# Recognizing an exposed tryptophan among charges on UPF0235 protein TEU_07805

One face of UPF0235 protein TEU_07805 sets a tryptophan in a loop amid acidic and basic side chains. The indole ring invites nonpolar cover, while its charged neighbours need water or polar partners. An 80-residue helical minibinder had to meet both demands within a small area.

Target sequence: MGAKFLKDTKDGALLLIYVQPKAKKNGIEGVDEWRGRLKVRIQAPPVEGKANREVVKFFSKMLGADVEIVGGETSREKTLLIRGLSAEEVRKKLGL

Starting binder: SKLSREVVDEASDIIDEVISQGFKDLDEFFELLRERFLASEELRPYRRHRSDLSAFRRFVEEVFRLDEEHFAAIERAAQQ

The predicted pose of the binder on its target:
Amino acid sequence: MGAKFLKDTKDGALLLIYVQPKAKKNGIEGVDEWRGRLKVRIQAPPVEGKANREVVKFFSKMLGADVEIVGGETSREKTLLIRGLSAEEVRKKLGL
Amino acid sequence: SKLSREVVDEASDIIDEVISQGFKDLDEFFELLRERFLASEELRPYRRHRSDLSAFRRFVEEVFRLDEEHFAAIERAAQQ
Repeated sequence: MGAKFLKDTKDGALLLIYVQPKAKKNGIEGVDEWRGRLKVRIQAPPVEGKANREVVKFFSKMLGADVEIVGGETSREKTLLIRGLSAEEVRKKLGL
Repeated sequence: SKLSREVVDEASDIIDEVISQGFKDLDEFFELLRERFLASEELRPYRRHRSDLSAFRRFVEEVFRLDEEHFAAIERAAQQ
């Protein structure tokens, strides 16, 4: 069920998220079952690049890994590449 | 279809609101969803879909690519 938002790749893991900007605090809200994504609140305005930089910073720090947005740059539905970690390693680090 | 980001985001927020409100079955889900869609200024382009509930449901299913697994998850989310 929750594994749908995490996938192994050649370069690491893909993490599918749904971002809600303008939050008071960054945080993982939980699994959004119907979207098949990890729901994330981000402390940033929904403007050009600011939410994206905050997303990358938040996950890079939490996972201790290089994080890149590889899909959905202008969408609340984003795909992150987590370099150097497997999907299982990412799951454990996120406490899932 | 050629939907603006703002319209998709508004529609997504409305779906979340209806799920949070709760509903008895999918017919009620789409009735509540249609009411909120019609009331929303941001979703004005969708007011052209003045068809019956079945036509509205089909439109929403196409936009969000909803299938039976999605509906099962939506129903579970609403039941608590």

At the outset, the binder's Ile15 and Ile19 (helix 1), Leu66 (a loop), and His70, Ala73 and Ile74 (helix 5) surrounded the target's Trp34. Salt bridges lay alongside.

All structures and changes in binding described here were predicted, not measured. Every swap was made in the binder, and each mutant was built from and compared with the reference, the best design up to that point. Only swaps that produced a new reference were carried forward.

## Ile15→Trp and Ile74→Tyr

With Ile15→Trp and Ile74→Tyr, the complex was predicted to be far less stable. Both isoleucines had rested against the target's Trp34, and the mutant could not be placed reliably. Two large rings may have crowded the space that the indole occupied.

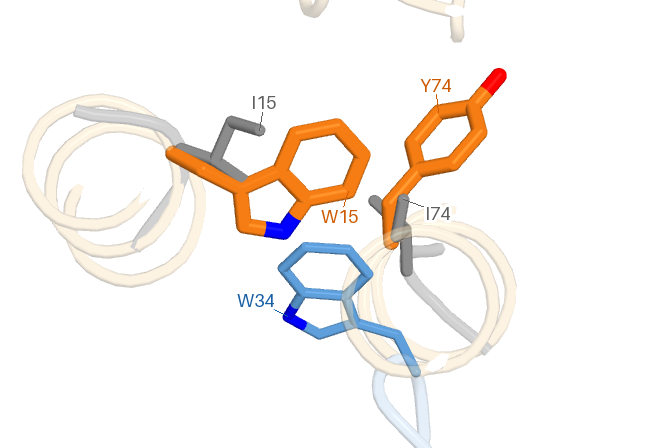
Ile15→Trp and Ile74→Tyr are overlaid on the reference pose beside target Trp34, with old side chains gray, new ones orange and target residues blue. The close-ups each come from a single predicted structure, whose polar contacts are dashed; the discussion ignores those that don't recur across predictions.

## Arg5→Tyr, Ile19→Phe, Ala73→Gln and Ile74→Met

The mutant with Arg5→Tyr, Ile19→Phe, Ala73→Gln and Ile74→Met was predicted to underperform the reference. In helix 1, Arg5 had hydrogen-bonded to the target's Thr74 and touched its Ser75, while the other swaps reshaped the cover over its Trp34. The new binding geometry was uncertain, and no single swap could be blamed.

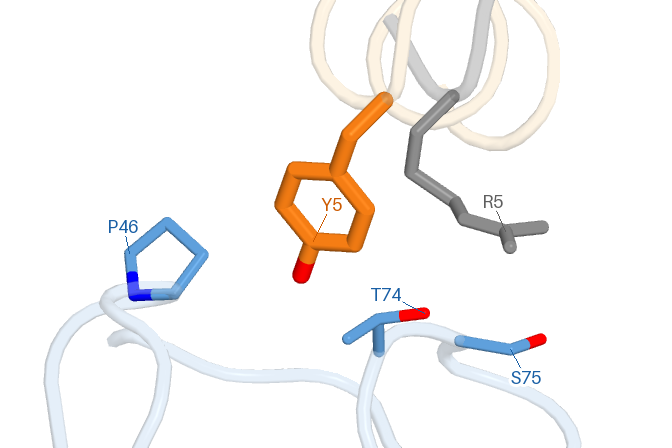
Arg5→Tyr is shown with target Pro46, Thr74 and Ser75.

## Arg5→Phe, Asp16→Asn, Leu66→Tyr and Ile74→Val

In the Arg5→Phe, Asp16→Asn, Leu66→Tyr and Ile74→Val mutant, the modelled interaction was greatly weakened. Asp16, in helix 1, had formed salt bridges with the target's Arg35 and Lys39, which neutral asparagine cannot do. Phenylalanine likewise lacks arginine's hydrogen-bond donors, and the remaining swaps altered neighbours of the target's Trp34. No dependable pose emerged.

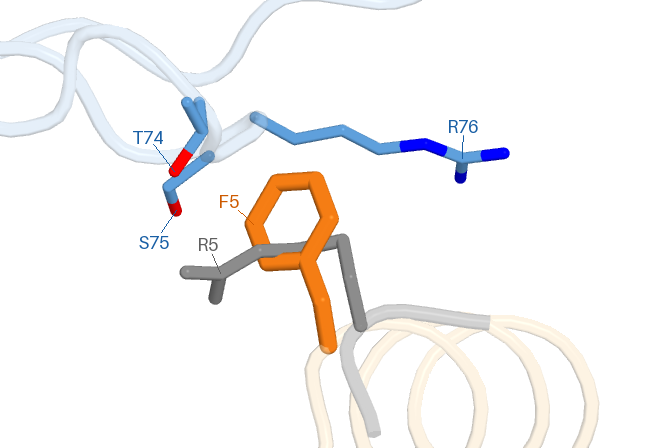
Arg5→Phe is overlaid on the reference pose near target Thr74, Ser75 and Arg76.

## Ser12→Asp, Glu41→Arg, Pro45→Gly and His70→Gln

Grafting Ser12→Asp, Glu41→Arg, Pro45→Gly and His70→Gln onto the reference left its predicted grip about the same. In helix 1, Asp12 exchanged the backbone hydrogen bond to the target's Arg35 for a salt bridge, and touched the target's Tyr18. Gln70 hydrogen-bonded to the backbone of the target's Trp34, where histidine had simply leaned on that residue. Positions 41 and 45 made no lasting contact. The new polar bonds may only have repaid what was given up.

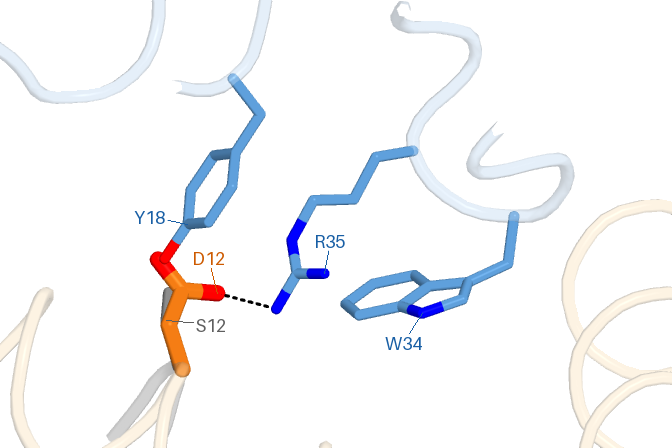
Ser12→Asp is shown with target Tyr18, Trp34 and Arg35.

## Asp16→Ser and Arg76→Ile

Once the binder acquired Asp16→Ser and Arg76→Ile, the computed complex was much less stable and its arrangement unclear. The binder's Arg76, in helix 5, had paired with the target's Glu33, and Asp16 with the target's Arg35 and Lys39. Losing these salt bridges probably outweighed any relief of repulsion between Asp16 and the target's nearby Asp32.

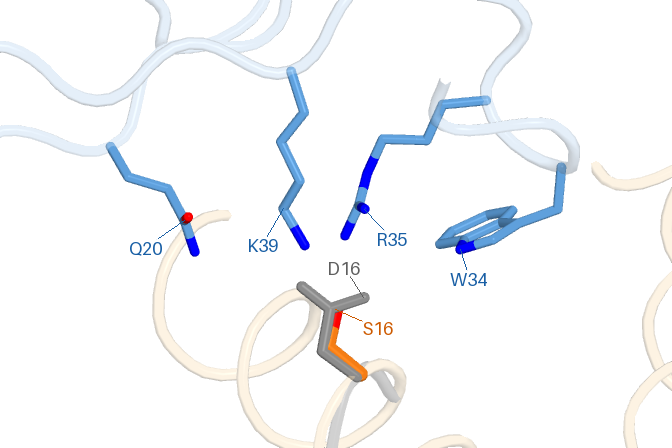
Asp16→Ser is overlaid on the reference pose near target Gln20, Trp34, Arg35 and Lys39.

## Arg5→Val, Ser12→Thr, Ile19→Gln and Leu66→Val

The combination of Arg5→Val, Ser12→Thr, Ile19→Gln and Leu66→Val fell far below the reference in predicted binding, with no trustworthy pose. Valine could not reproduce the side-chain hydrogen bonding of Arg5, and threonine added a branch beside the target's Arg35. Polar Gln19 and shorter Val66 plausibly thinned the nonpolar cover on the target's Trp34.

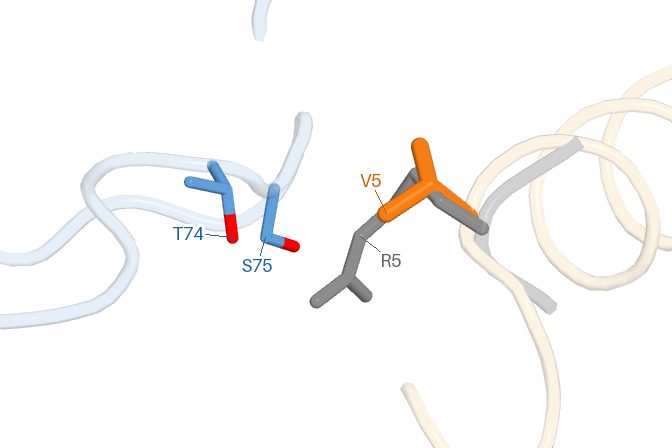
Arg5→Val is overlaid on the reference pose near target Thr74 and Ser75.

## Val8→Arg and Ser12→Tyr

In the Val8→Arg and Ser12→Tyr mutant, the predicted interaction was strengthened. Tyr12 kept the backbone hydrogen bond to the target's Arg35, lay against the target's Tyr18, Trp34, Arg35 and Glu77, and hydrogen-bonded to that glutamate. A phenol suits such mixed surroundings, offering a flat ring and a polar tip. Arg8, a helical turn away, grazed the same glutamate, whereas valine had made no lasting contact. Tyrosine seemed the larger contributor, although the swaps were not separated. This mutant became the reference.

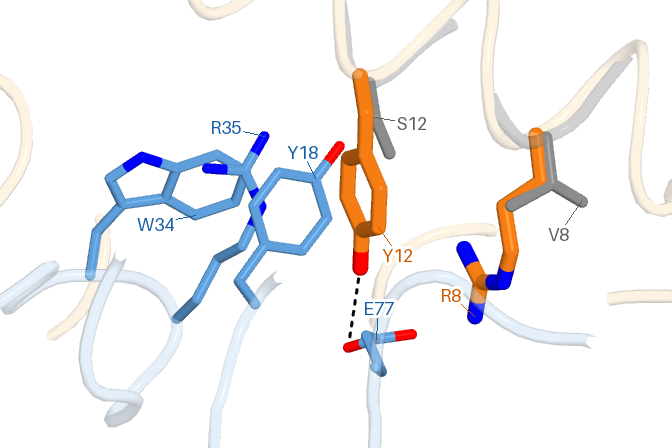
Ser12→Tyr and Val8→Arg are shown with target Tyr18, Trp34, Arg35 and Glu77.

## Arg5→Gln, Glu6→Ala, Val7→Glu and His70→Ser

Adding Arg5→Gln, Glu6→Ala, Val7→Glu and His70→Ser improved the binder's modelled grip. Gln5 rested against the target's Ser75, giving up arginine's hydrogen bond to the backbone of the target's Thr74. Ser70 only brushed the target's Trp34, as histidine had in the reference, and positions 6 and 7 stayed out of contact. These contacts did not explain the gain. All four swaps entered the new reference.

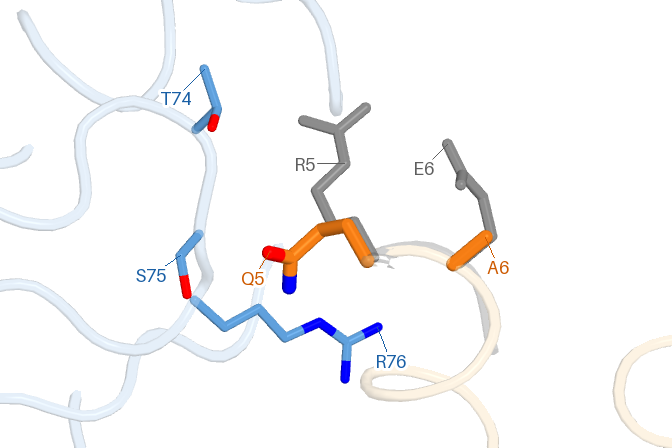
Arg5→Gln and Glu6→Ala are shown with target Thr74, Ser75 and Arg76.

## Glu42→Arg and Glu69→Asp

With Glu42→Arg and Glu69→Asp, the complex was expected to be about as stable as before. In helix 5 of the reference, Glu69 formed a salt bridge with the target's Lys4, which the shorter aspartate did not maintain. Loop position 42 had no steady partner in either form. The bridge therefore appeared to contribute little.

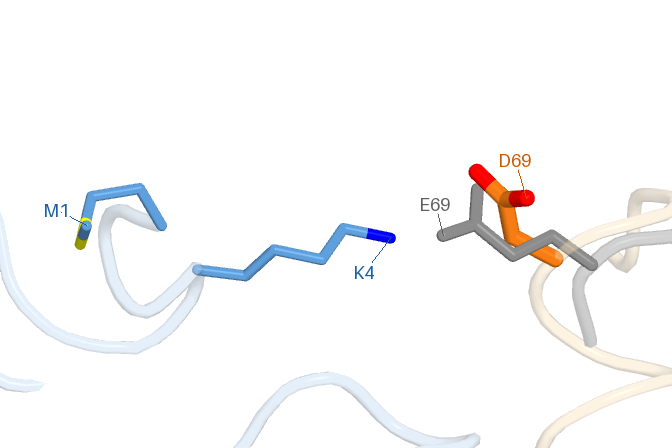
Glu69→Asp is shown with target Met1 and Lys4.

## Phe37→Met and Arg65→Gly

The binder bearing Phe37→Met and Arg65→Gly was predicted to perform much like the reference. Neither position 37, in helix 2, nor position 65, in a loop, engaged the target before or after.

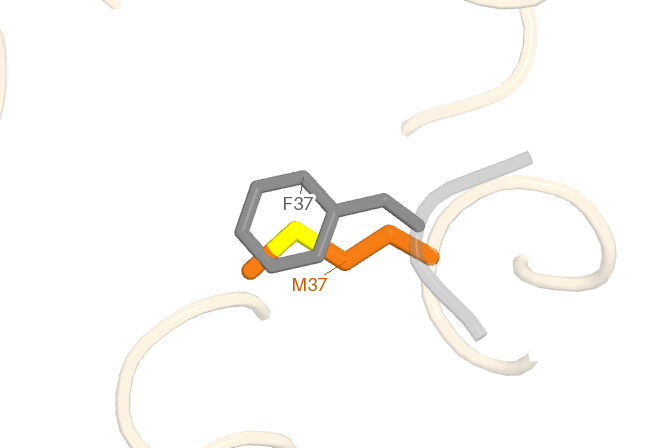
Phe37→Met is shown, with no target residue close enough to draw.

## His49→Ala and Ser54→Ala

In the His49→Ala and Ser54→Ala mutant, the computed interaction was essentially preserved. These positions, in a loop and in helix 4, had no steady target contacts to lose and gained none.

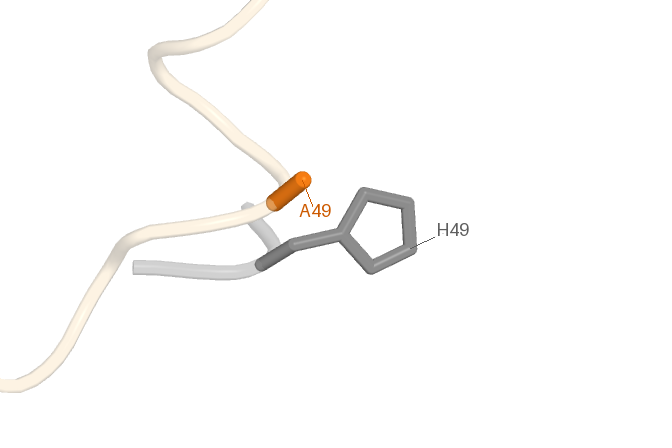
His49→Ala is shown, with no target residue within drawing range.

## Pro45→Lys and Glu69→Asp

Grafting Pro45→Lys and Glu69→Asp onto the reference left the expected grip roughly unchanged. Position 45, in helix 3, remained out of contact, and Asp69 again let go of the target's Lys4. This reinforced the inference that the bridge was dispensable.

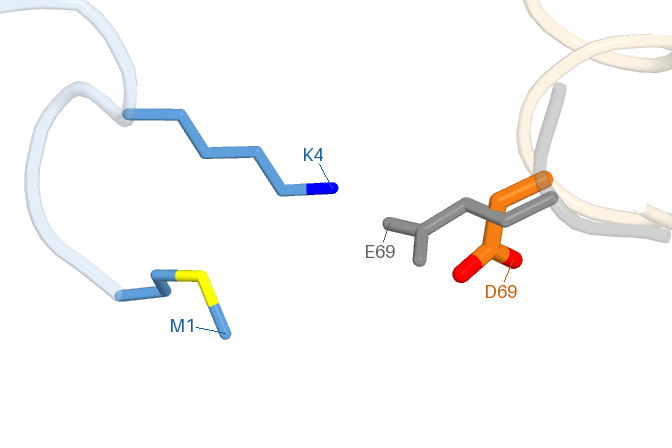
Glu69→Asp is shown beside target Met1 and Lys4.

## Asp13→Asn, Ile15→Leu, Glu69→Arg and Ser70→Asp

Given Asp13→Asn, Ile15→Leu, Glu69→Arg and Ser70→Asp, the complex was predicted to be far less stable, and its geometry was unresolved. Asn13, in helix 1, lacked the charge that had paired with the target's Arg76, and leucine changed the shape presented to the target's Trp34. Arg69 might also have repelled the target's Lys4, and Asp70 its Glu33. The individual costs could not be separated.

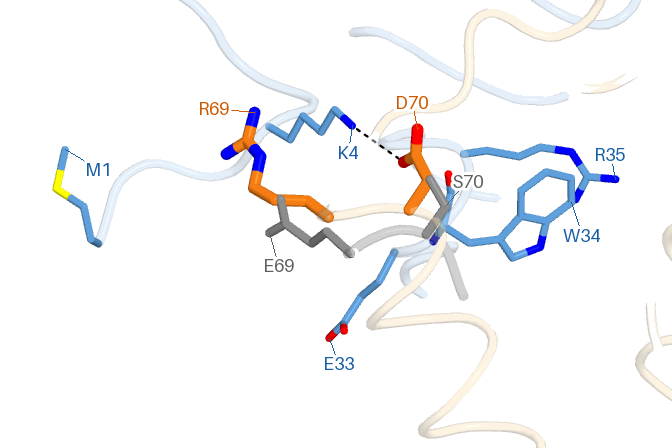
Ser70→Asp and Glu69→Arg are shown with target Met1, Lys4, Glu33, Trp34 and Arg35.

## Asp13→Ala and Ala73→Gln

The Asp13→Ala and Ala73→Gln mutant trailed the reference by a wide predicted margin and had no well-defined pose. Alanine removed the carboxylate that had paired with the target's Arg76. Glutamine added length where the small Ala73 had fitted against the target's Glu33 and Trp34. Either could account for the loss.

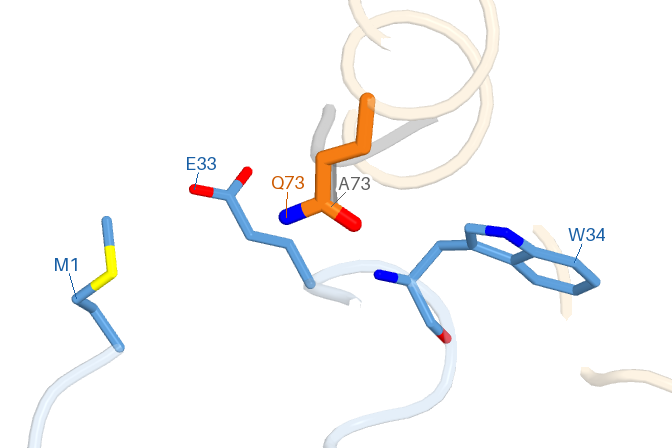
Ala73→Gln is shown with target Met1, Glu33 and Trp34.

## Tyr12→Trp and Ala73→Tyr

In the Tyr12→Trp and Ala73→Tyr mutant, the modelled interaction was sharply weakened, and the binder's placement was doubtful. Tryptophan is broader than tyrosine and lacks the hydroxyl suited to the target's Glu77. Tyr73 replaced a methyl group with a ring, so crowding around the target's Trp34 could have come from either side.

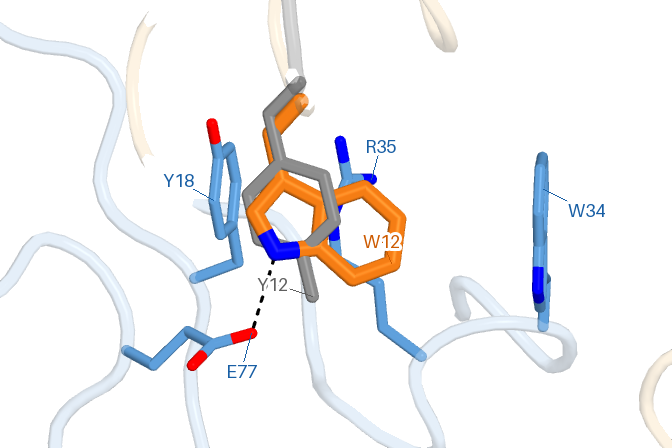
Tyr12→Trp is shown with target Tyr18, Trp34, Arg35 and Glu77.

## Tyr12→Ser, Ile14→Leu, Arg57→Lys and Glu62→Arg

Introducing Tyr12→Ser, Ile14→Leu, Arg57→Lys and Glu62→Arg loosened the predicted grip. Ser12 hydrogen-bonded to the target's Tyr18 and Arg35 and touched its Trp34, but no longer reached its Glu77. The other swapped positions made no steady contact.

The interface also shifted. The binder's Asp13 gained a hydrogen bond to the target's Tyr18, and its Asp16 and Phe64 engaged the target's Trp34. Meanwhile, its Ile19 left that tryptophan and its Asp9 lost a salt bridge to the target's Arg76. The missing tyrosine ring was the likeliest cause of the decline.

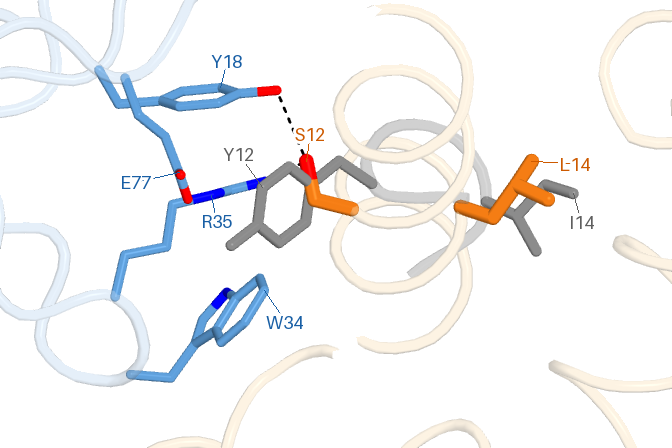
Tyr12→Ser and Ile14→Leu are shown with target Tyr18, Trp34, Arg35 and Glu77.

## Arg47→Ala and Phe56→Leu

With Arg47→Ala and Phe56→Leu in place, the computed complex was more stable. Neither position, in helices 3 and 4 respectively, held a contact with the target before or after. An effect on the binder's own fold was possible, but the contacts offered no explanation. This mutant became the reference.

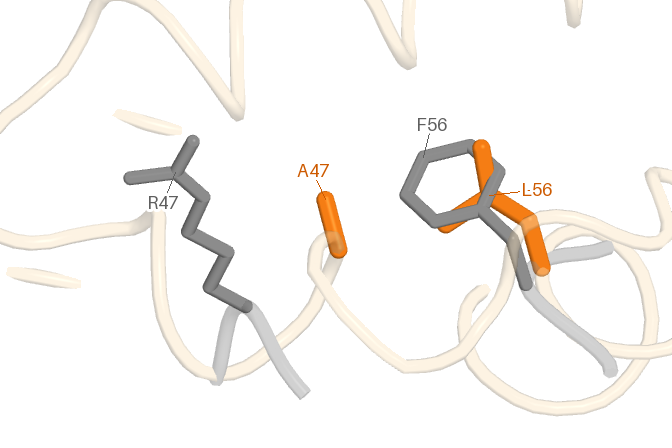
Arg47→Ala and Phe56→Leu are shown with the old binder overlaid on the new pose and no target residue close enough to draw.

## Ala39→Lys and Pro45→Lys

The mutant with Ala39→Lys and Pro45→Lys was predicted to bind about as well as the reference. Like the residues they replaced, the lysines in helices 2 and 3 found no steady partner on the target.

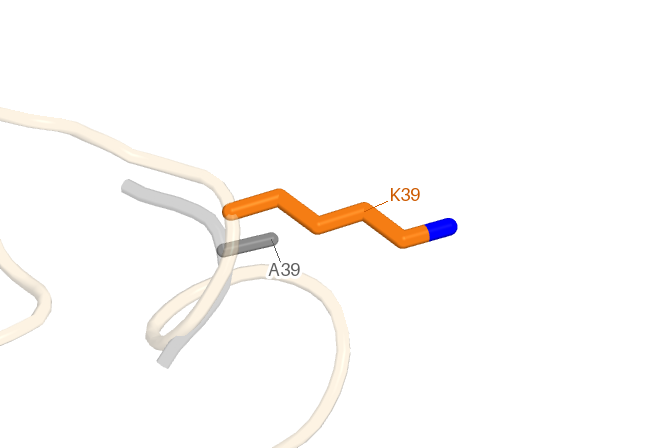
Ala39→Lys is shown, with no target residue near enough to include.

## Ile19→Val, Leu66→Met, Glu69→Met and Ile74→Phe

In the Ile19→Val, Leu66→Met, Glu69→Met and Ile74→Phe mutant, the predicted interaction was greatly weakened, leaving no reliable pose. Met69 gave up the bridge to the target's Lys4, a loss tolerated earlier. The other swaps kept nonpolar side chains at positions that had met the target's Trp34 but changed their size and branching. Shape therefore seemed to matter as well as hydrophobicity.

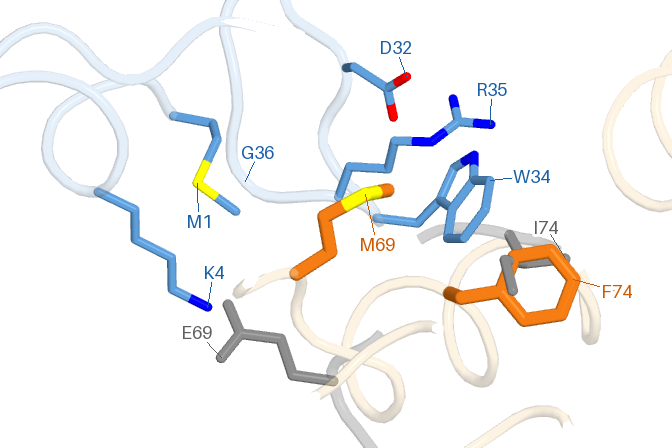
Glu69→Met and Ile74→Phe are overlaid on the reference pose near target Met1, Lys4, Asp32, Trp34, Arg35 and Gly36.

## What the target wants from a binder

The best design carried Arg5→Gln, Glu6→Ala, Val7→Glu, Val8→Arg, Ser12→Tyr, Arg47→Ala, Phe56→Leu and His70→Ser. Its predicted binding was far better than that of the starting binder, and its interface was modelled with confidence.

Final binder: SKLSQAERDEAYDIIDEVISQGFKDLDEFFELLRERFLASEELRPYARHRSDLSALRRFVEEVFRLDEESFAAIERAAQQ

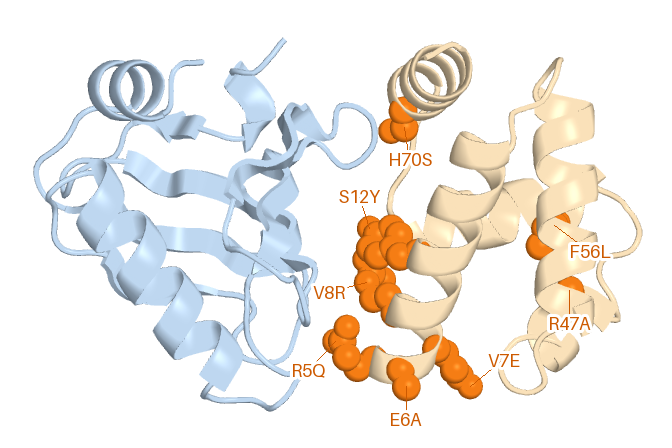
The final complex is shown with the target pale blue, the binder pale orange and side chains that differ from the start as orange spheres.

The predictions favored a close aliphatic cradle for the target's Trp34, built from the binder's Ile15, Ile19, Leu66, Ile74 and small Ala73. Next to it, they favored tyrosine at binder position 12, with its ring against the target's Tyr18, Trp34 and Arg35 and a hydrogen bond to the target's Glu77.

Around this centre, they favored complementary charges. The binder's Asp9 and Asp13 paired with the target's Arg76, and its Asp16 with the target's Arg35 and Lys39. The binder's Arg76 paired with the target's Glu33, and in the final model its Arg8 bridged to the target's Glu77. At the margins, the binder accommodated glutamine at position 5, serine at 70 and aspartate at 69.

The predictions disfavored enlarging or reshaping the cradle, and removing the charge of the binder's Asp13, Asp16 or Arg76. Since those swaps always came in company, the warning applies more firmly to the combinations than to any one position.